Biochemist: The target is elongation factor Ts from Actinomycetes: MLASTVEDGRTGADLVQELSAKLGERLVVSRYAVLDGNVAVYLHRKSQDLPPQVGVLVEYTGKTDEAAESEARGIAMQIAAMRPQYVTRDEVPADVIESERRIAEQTAREEGKPEAAIPKIVEGRLNAFFKDYVLLEQASVADNKKTVQQVLTEAGINVTRFVRFEVGQA

The starting minibinder is: SPYLRRRYRKYERKLPEVRKDIEEYIRDIEGGDPESEEWLRVYLGAYGIYLGKYMEAKRELEEEERRRRQ

The predicted pose of the binder on its target:
Amino acid sequence: MLASTVEDGRTGADLVQELSAKLGERLVVSRYAVLDGNVAVYLHRKSQDLPPQVGVLVEYTGKTDEAAESEARGIAMQIAAMRPQYVTRDEVPADVIESERRIAEQTAREEGKPEAAIPKIVEGRLNAFFKDYVLLEQASVADNKKTVQQVLTEAGINVTRFVRFEVGQA
Amino acid sequence: SPYLRRRYRKYERKLPEVRKDIEEYIRDIEGGDPESEEWLRVYLGAYGIYLGKYMEAKRELEEEERRRRQ
Repeated sequence: MLASTVEDGRTGADLVQELSAKLGERLVVSRYAVLDGNVAVYLHRKSQDLPPQVGVLVEYTGKTDEAAESEARGIAMQIAAMRPQYVTRDEVPADVIESERRIAEQTAREEGKPEAAIPKIVEGRLNAFFKDYVLLEQASVADNKKTVQQVLTEAGINVTRFVRFEVGQA
Repeated sequence: SPYLRRRYRKYERKLPEVRKDIEEYIRDIEGGDPESEEWLRVYLGAYGIYLGKYMEAKRELEEEERRRRQ
């Protein structure tokens, strides 16, 4: 069924709209049926007169009071704006990490860095990668003195998964 | 440095995208949309984060150029 949504000859906009509707409907139903936690669903419009341009689904556990719901909404907004790819560092595929490590190592050697310094340089460059792409390690847009993990810990909630999609990015 | 150029260009591309979103939310606030004020704060935060990373990458590239001239 999902394979039938990608056809040559359609406009990019038509295909993205069809995929978003099909994926959003099925993903929400499937995730609710499998999930044991709360899901925050957020559709972001850049203007009241436009259809939603970004959608974010956030699965979380822990507290379910109004403050927790408000914080979960804030995390959906973080995801919309900062575009993380993973919740935790452990979710980053080993081949992605090894690719980033190899690049960091190769470029350090091209820069003329001493071999003795390379392991620490590579560690720092990998940490920069994690801070960009791992949700929990990102600086919070709401308070850039805190990581997203710190904000979540203070709110008493734990994010387990998210999905982000954007019109025009199919 | 390919690493430094990659980081510099990444953040260089991000800043105008976020600025455009900021400008759109400012217009929507003038139209009385309360959700737009919340989004404006979020994107201002994102802009500050990307600007800091951009300036760091730019400074490191400039330091590399000075070392190369020695």

All structures and outcomes here are computed predictions of the interface, with no confirmation by experiment.

The first step changes binder Tyr3 to Trp and Tyr11 to Thr, in helix 1. What happens?

Structural biologist: The pair comes out behind in the prediction. Neither design docks reliably, so contacts cannot explain why. The starting design remains our template, the best so far.

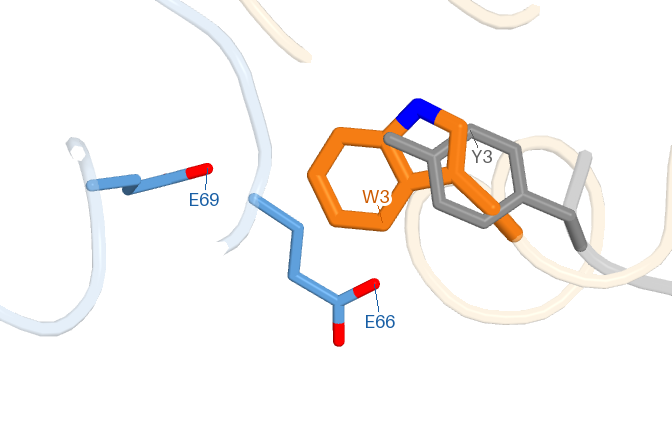
Tyr3 to Trp near target Glu66 and Glu69, with the old binder laid onto the new pose, the old side chain gray, the new orange and target residues blue. Dashes in these pictures mark polar contacts in a single prediction; the discussion ignores those that don't recur across predictions.

Biochemist: And Pro2 to Ala, at the start of that helix?

Structural biologist: It is predicted to be neutral. The binder's placement stays uncertain, and the template keeps proline.

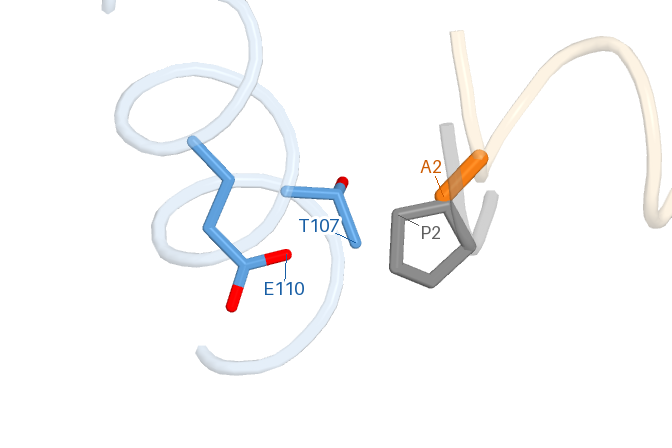
Pro2 to Ala, with target Thr107 and Glu110.

Biochemist: What about Arg7 to Phe and Asp28 to Asn in helix 1, with Val42 to Trp in helix 2?

Structural biologist: That combination is inferior by the score and is dropped. There is still no dependable pose to interpret.

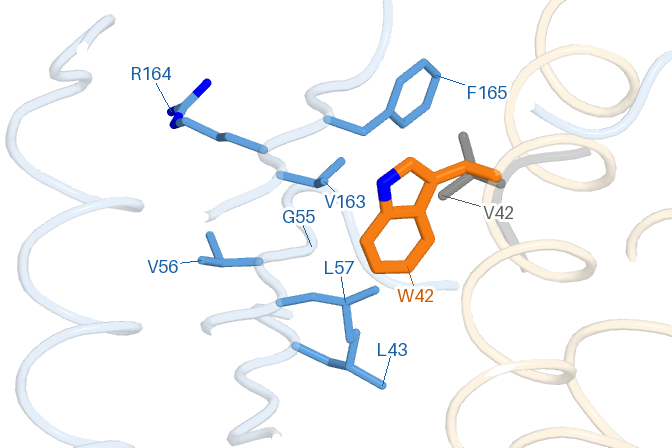
Val42 to Trp near target Leu43, Val56 and Phe165, with the old binder laid onto the new pose.

Biochemist: Next is Tyr3 to Trp with Glu17 to Tyr, both in helix 1.

Structural biologist: This comes out ahead and becomes the template. The binder now has a credible pose, with Trp3 lying against target Arg125 and Ala128 and making a backbone hydrogen bond to Glu111. Tyr17 has no consistent partner. The broad indole may suit that helical surface, but Trp3 was also in a losing pair, so I cannot credit it alone.

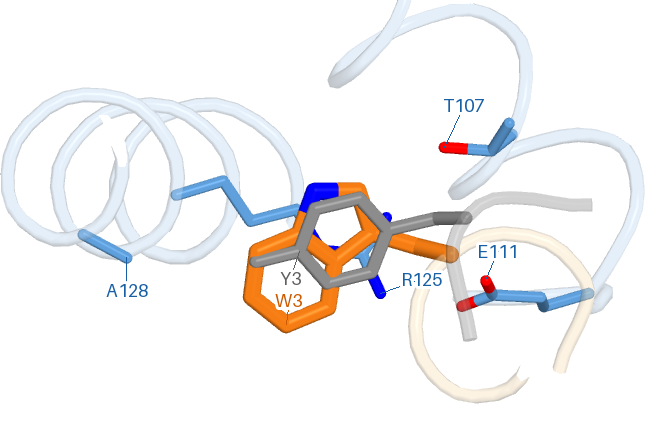
Tyr3 to Trp, with target Thr107, Glu111, Arg125 and Ala128.

Biochemist: What does Lys14 to Glu do, midway along helix 1?

Structural biologist: Predicted affinity is higher, so Glu14 is kept. Neither residue steadily touches the target, and binder Lys10 loses its salt bridge to target Asp132. The contacts don't explain the gain, though removing a positive charge near target Arg83 might help.

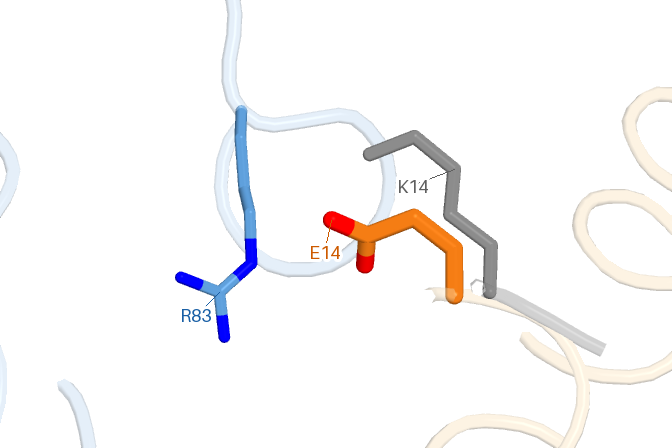
Lys14 to Glu, with target Arg83.

Biochemist: And Tyr50 to Ala, in helix 2?

Structural biologist: It is predicted to be severely damaging and is discarded. The ring rested on target Met82, and with alanine the binder has no reliable placement. A methyl group is probably too small to cover that hydrophobic side chain.

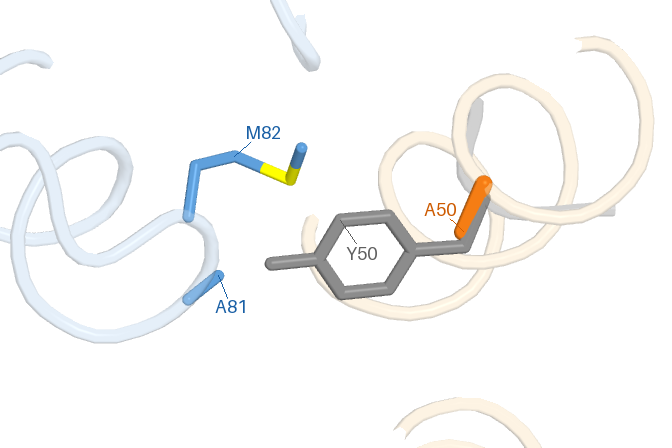
Tyr50 to Ala, with target Ala81 and Met82.

Biochemist: How about Tyr11 to Gln, Tyr43 to Asp and Tyr50 to Gly, across both helices?

Structural biologist: They fall far behind, and the template stands. Tyr11 hydrogen-bonded to target Asp132, while Tyr43 and Tyr50 covered target Ala81 and Met82. The pose now becomes uncertain, plausibly from lost nonpolar packing, though the changes cannot be separated.

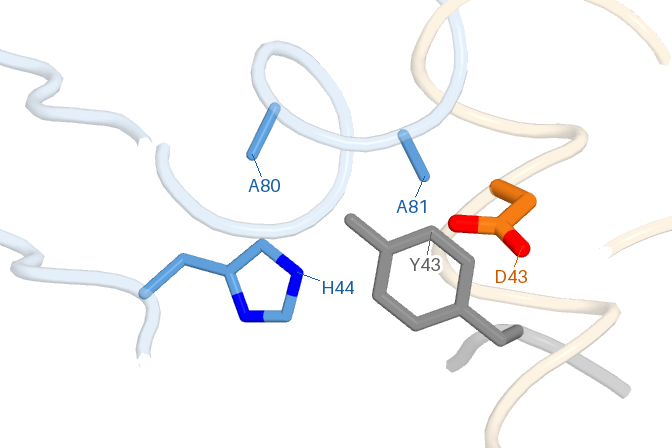
Tyr43 to Asp near target His44, Ala80 and Ala81, with the variant laid onto the earlier design's pose.

Biochemist: Back in helix 1, what of Tyr11 to Trp with Glu14 to Val?

Structural biologist: The pair is predicted to be tolerated, without gain, and is not kept. Trp11 leans on target Asp132 instead of hydrogen-bonding to it, and position 14 stays unengaged. Binder Lys10 regains its bridge to Asp132 and Tyr50 bonds to the target's Ala81 backbone, to no net benefit.

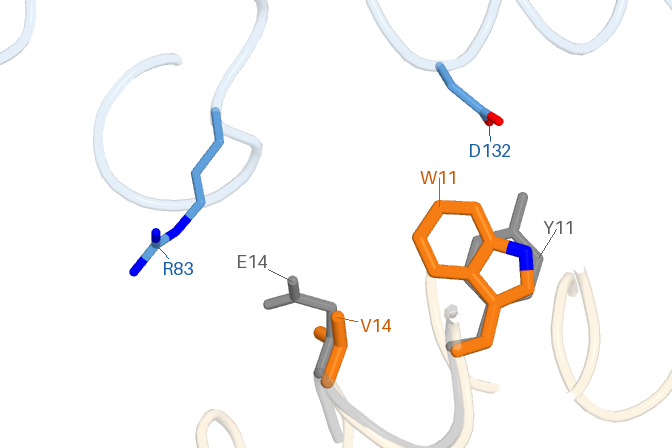
Tyr11 to Trp and Glu14 to Val, with target Arg83 and Asp132.

Biochemist: Further along that helix, Asp21 to Asn?

Structural biologist: Predicted affinity is much higher, making this the template. The neutral amide gives up a salt bridge to target Lys46, and binder Trp39 leaves target His44. However, binder Arg7, Lys10 and Tyr11 now settle against target Ala128, Tyr133 and Asp132, respectively. Releasing the bridge may let helix 1 seat better elsewhere.

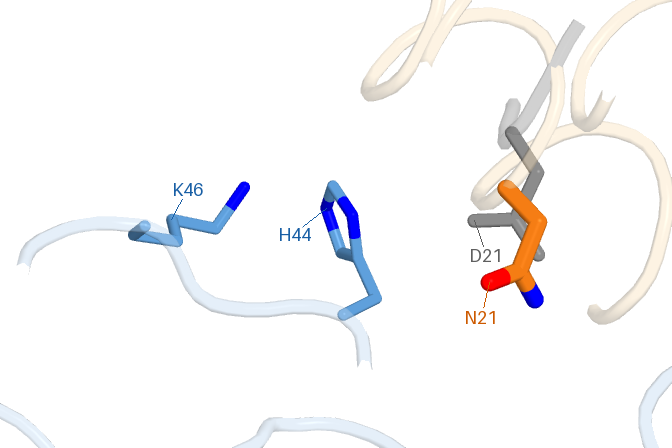
Asp21 to Asn, with target His44 and Lys46.

Biochemist: What about Tyr43 to Phe, in helix 2?

Structural biologist: The prediction is essentially level, so tyrosine stays. Either ring sits on target Ala81, suggesting the hydroxyl is dispensable. Binder Tyr17 gains a hydrogen bond to the target's Ala80 backbone, and Trp39 returns to target His44.

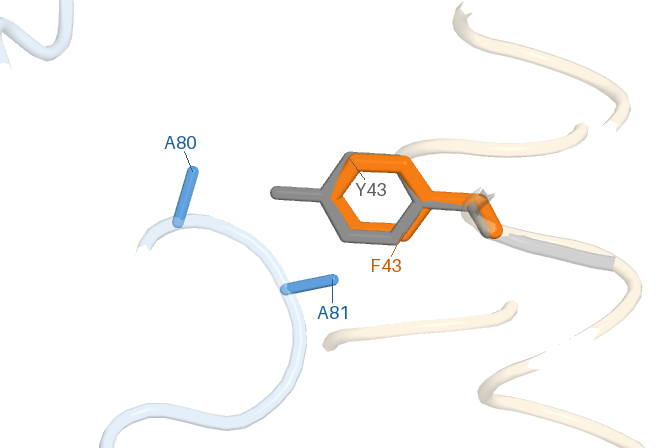
Tyr43 to Phe, with target Ala80 and Ala81.

Biochemist: The next step combines Glu24 to Lys in helix 1 with Tyr43 to Phe and Tyr50 to Leu.

Structural biologist: It is superior by the score, and all three are carried forward. Position 24 loses its salt bridge to target Lys46 and only grazes Arg45. Phe43 still covers target Ala81, and Leu50 covers Met82 without tyrosine's hydrogen bond to that backbone, so aliphatic bulk seems sufficient.

Elsewhere, binder Lys10 bridges to target Asp132, and Tyr17 engages target Ala80 and Ala81, while binder Arg7, Glu14 and Ile49 let go of target Ala128, Arg83 and Met82. No single change can claim the gain.

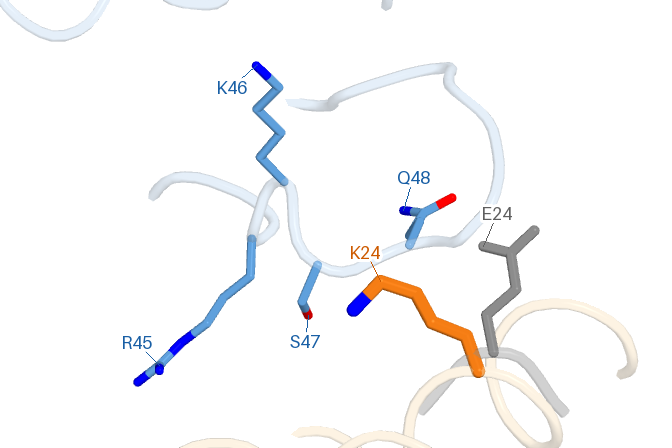
Glu24 to Lys, with target Arg45, Lys46, Ser47 and Gln48.

Biochemist: And Asp28 to Tyr with Ala46 to Tyr, one in each helix?

Structural biologist: Predicted affinity is far lower, so both are rejected. Tyr28 reaches target Ser47 and Gln48, hydrogen-bonding to their backbone, where aspartate had no partner. Tyr46 presses on target Ala81 and Met82, which alanine only brushed. But binder Tyr11 loses its packing on target Asp132, and Tyr17 loses its packing on target Ala81 as its hydrogen bond shifts there from Ala80. The added bulk may displace helix 1.

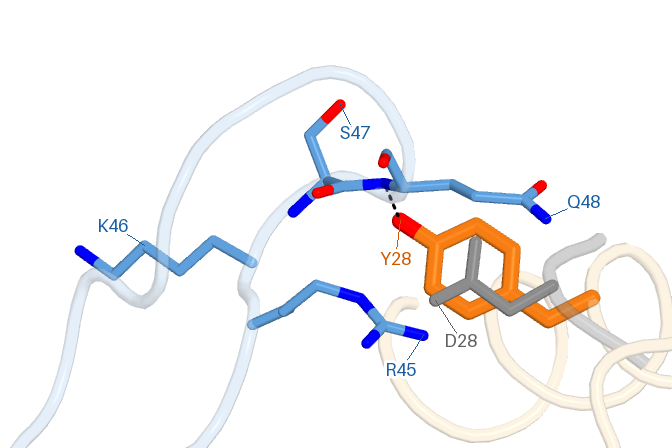
Asp28 to Tyr, with target Arg45, Lys46, Ser47 and Gln48.

Biochemist: What happens with Tyr17 to Trp?

Structural biologist: It ties with the template, which keeps tyrosine. Both rings lie against target Ala81 and Arg83, but tryptophan lacks the hydrogen bonds to Ala80 and Arg164. Among other shifts, binder Ile49 gains target Met82 while Lys10 loses its salt bridge, so the effects may cancel.

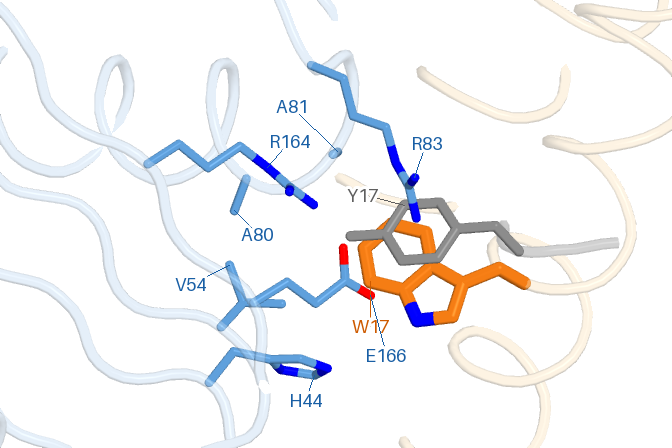
Tyr17 to Trp, with target Ala80, Ala81, Arg83 and Arg164.

Biochemist: In helix 2, Gly48 to Ala and Glu56 to Ala?

Structural biologist: They make little predicted difference and are left out. Ala48 just skims target Asn144, where glycine had no stable contact, and position 56 is unengaged either way.

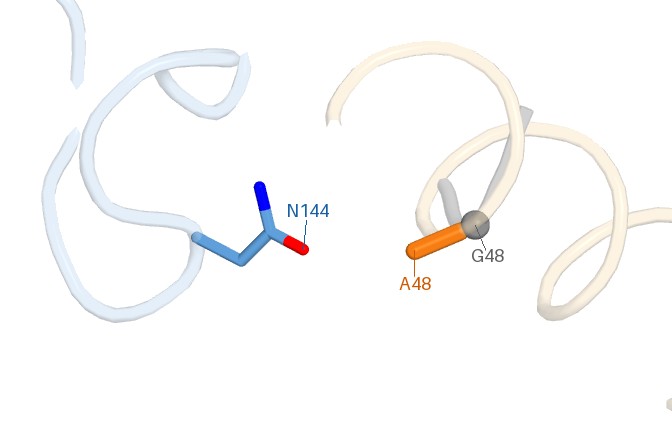
Gly48 to Ala, with target Asn144.

Biochemist: And Glu30 to Lys, late in helix 1?

Structural biologist: The reversal is predicted to be tolerated, but is not adopted. Neither side chain holds the target, and binder Ile49 meeting target Met82 brings no evident benefit.

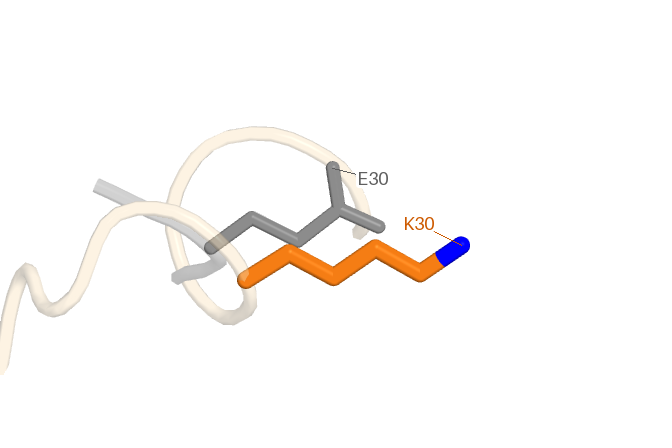
Glu30 to Lys, with no target residue close enough to draw.

Biochemist: What about Lys10 to Ser in helix 1, with Glu38 to Gln and Lys53 to Arg in helix 2?

Structural biologist: Together they are predicted to be damaging, and the template holds. Ser10 loses lysine's bridge to target Asp132 and scarcely reaches Tyr133. Gln38 stays on target Met77 but loses the bridge to Arg73. Arg53 preserves lysine's pairing with target Asp132, so the lost charges are the likelier cause.

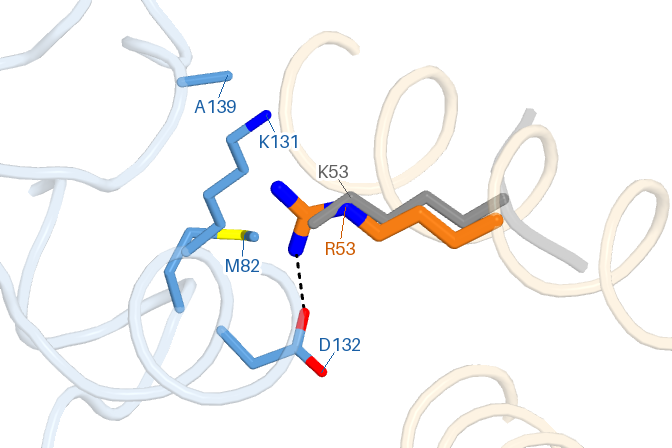
Lys53 to Arg, with target Met82, Lys131, Asp132 and Ala139.

Biochemist: Then Lys10 to Trp and Phe43 to Lys, with Asp33 to Ile in the connecting loop?

Structural biologist: This comes out far behind and is set aside. No trustworthy pose remains. Asp33 had no steady partner, whereas Lys10 held target Asp132 and Tyr133, and Phe43 covered target Ala81. Removing a matched charge and putting another on a nonpolar patch could both contribute.

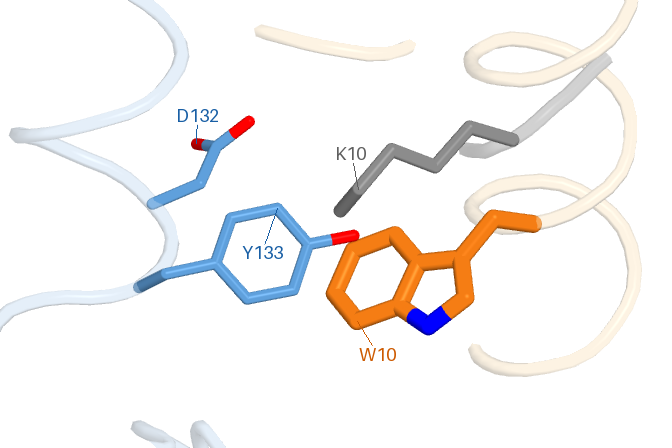
Lys10 to Trp, with target Asp132 and Tyr133.

Biochemist: And Arg5 to Glu, early in helix 1?

Structural biologist: Predicted affinity is about the same, so arginine stays. Neither residue engages the target consistently, although binder Ile49 again picks up target Met82.

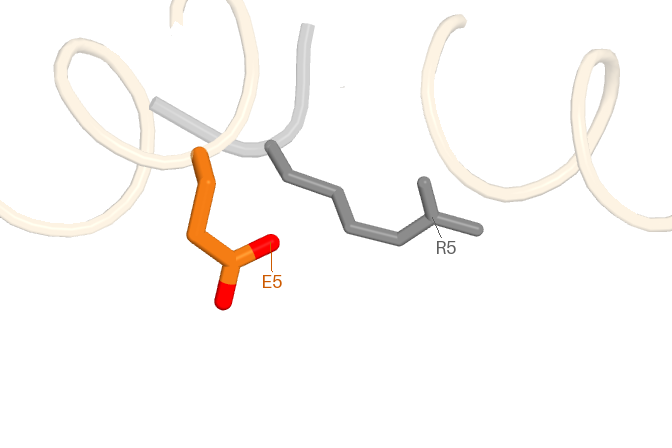
Arg5 to Glu, with no target residue close enough to draw.

Biochemist: Which design is best overall?

Structural biologist: The template carrying Trp3, Glu14, Tyr17, Asn21, Lys24, Phe43 and Leu50, which is far ahead of the start and has a confidently predicted interface: SPWLRRRYRKYERELPYVRKNIEKYIRDIEGGDPESEEWLRVFLGAYGILLGKYMEAKRELEEEERRRRQ

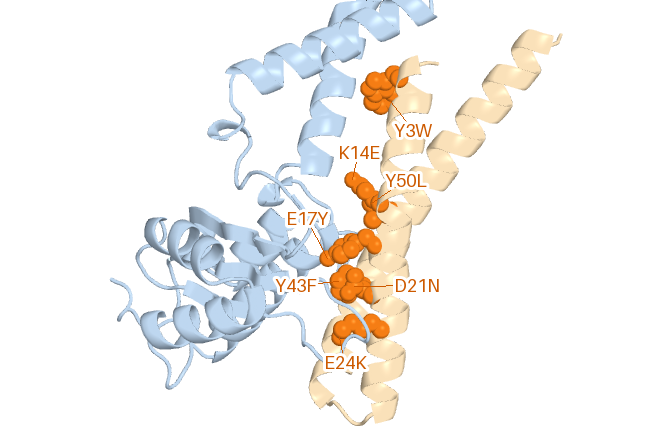
The final complex, with the target pale blue, the binder pale orange and side chains that differ from the start as orange spheres.

Biochemist: So what does this target want from a binder?

Structural biologist: The predictions favor nonpolar cover from helix 2 over target Met77, Ala80, Ala81, Met82 and Val141, supplied by binder Trp39, Val42, Phe43, Ile49 and Leu50. Position 43 accepts Tyr or Phe, and position 50 appears to need bulk, with Tyr or Leu serving where Ala does not.

In helix 1, they favor designs with Trp3 against target Arg125 and Ala128, and an aromatic residue at 17 against target Ala81 and Arg83. Matched charges border this packing: binder Arg7, Lys10 and Lys53 pair with target Asp132, which also hydrogen-bonds to Tyr11, and binder Glu38 pairs with target Arg73. Asn is strongly preferred to Asp at binder position 21, and Glu beats Lys at 14, though neither steadily contacts the target in the final model.

The predictions argue against shrinking position 50, and against combinations that put a charge at 43, remove the charges at 10 and 38, or add large rings at 28 and 46. An extra contact seems useful only if the rest of the interface stays seated.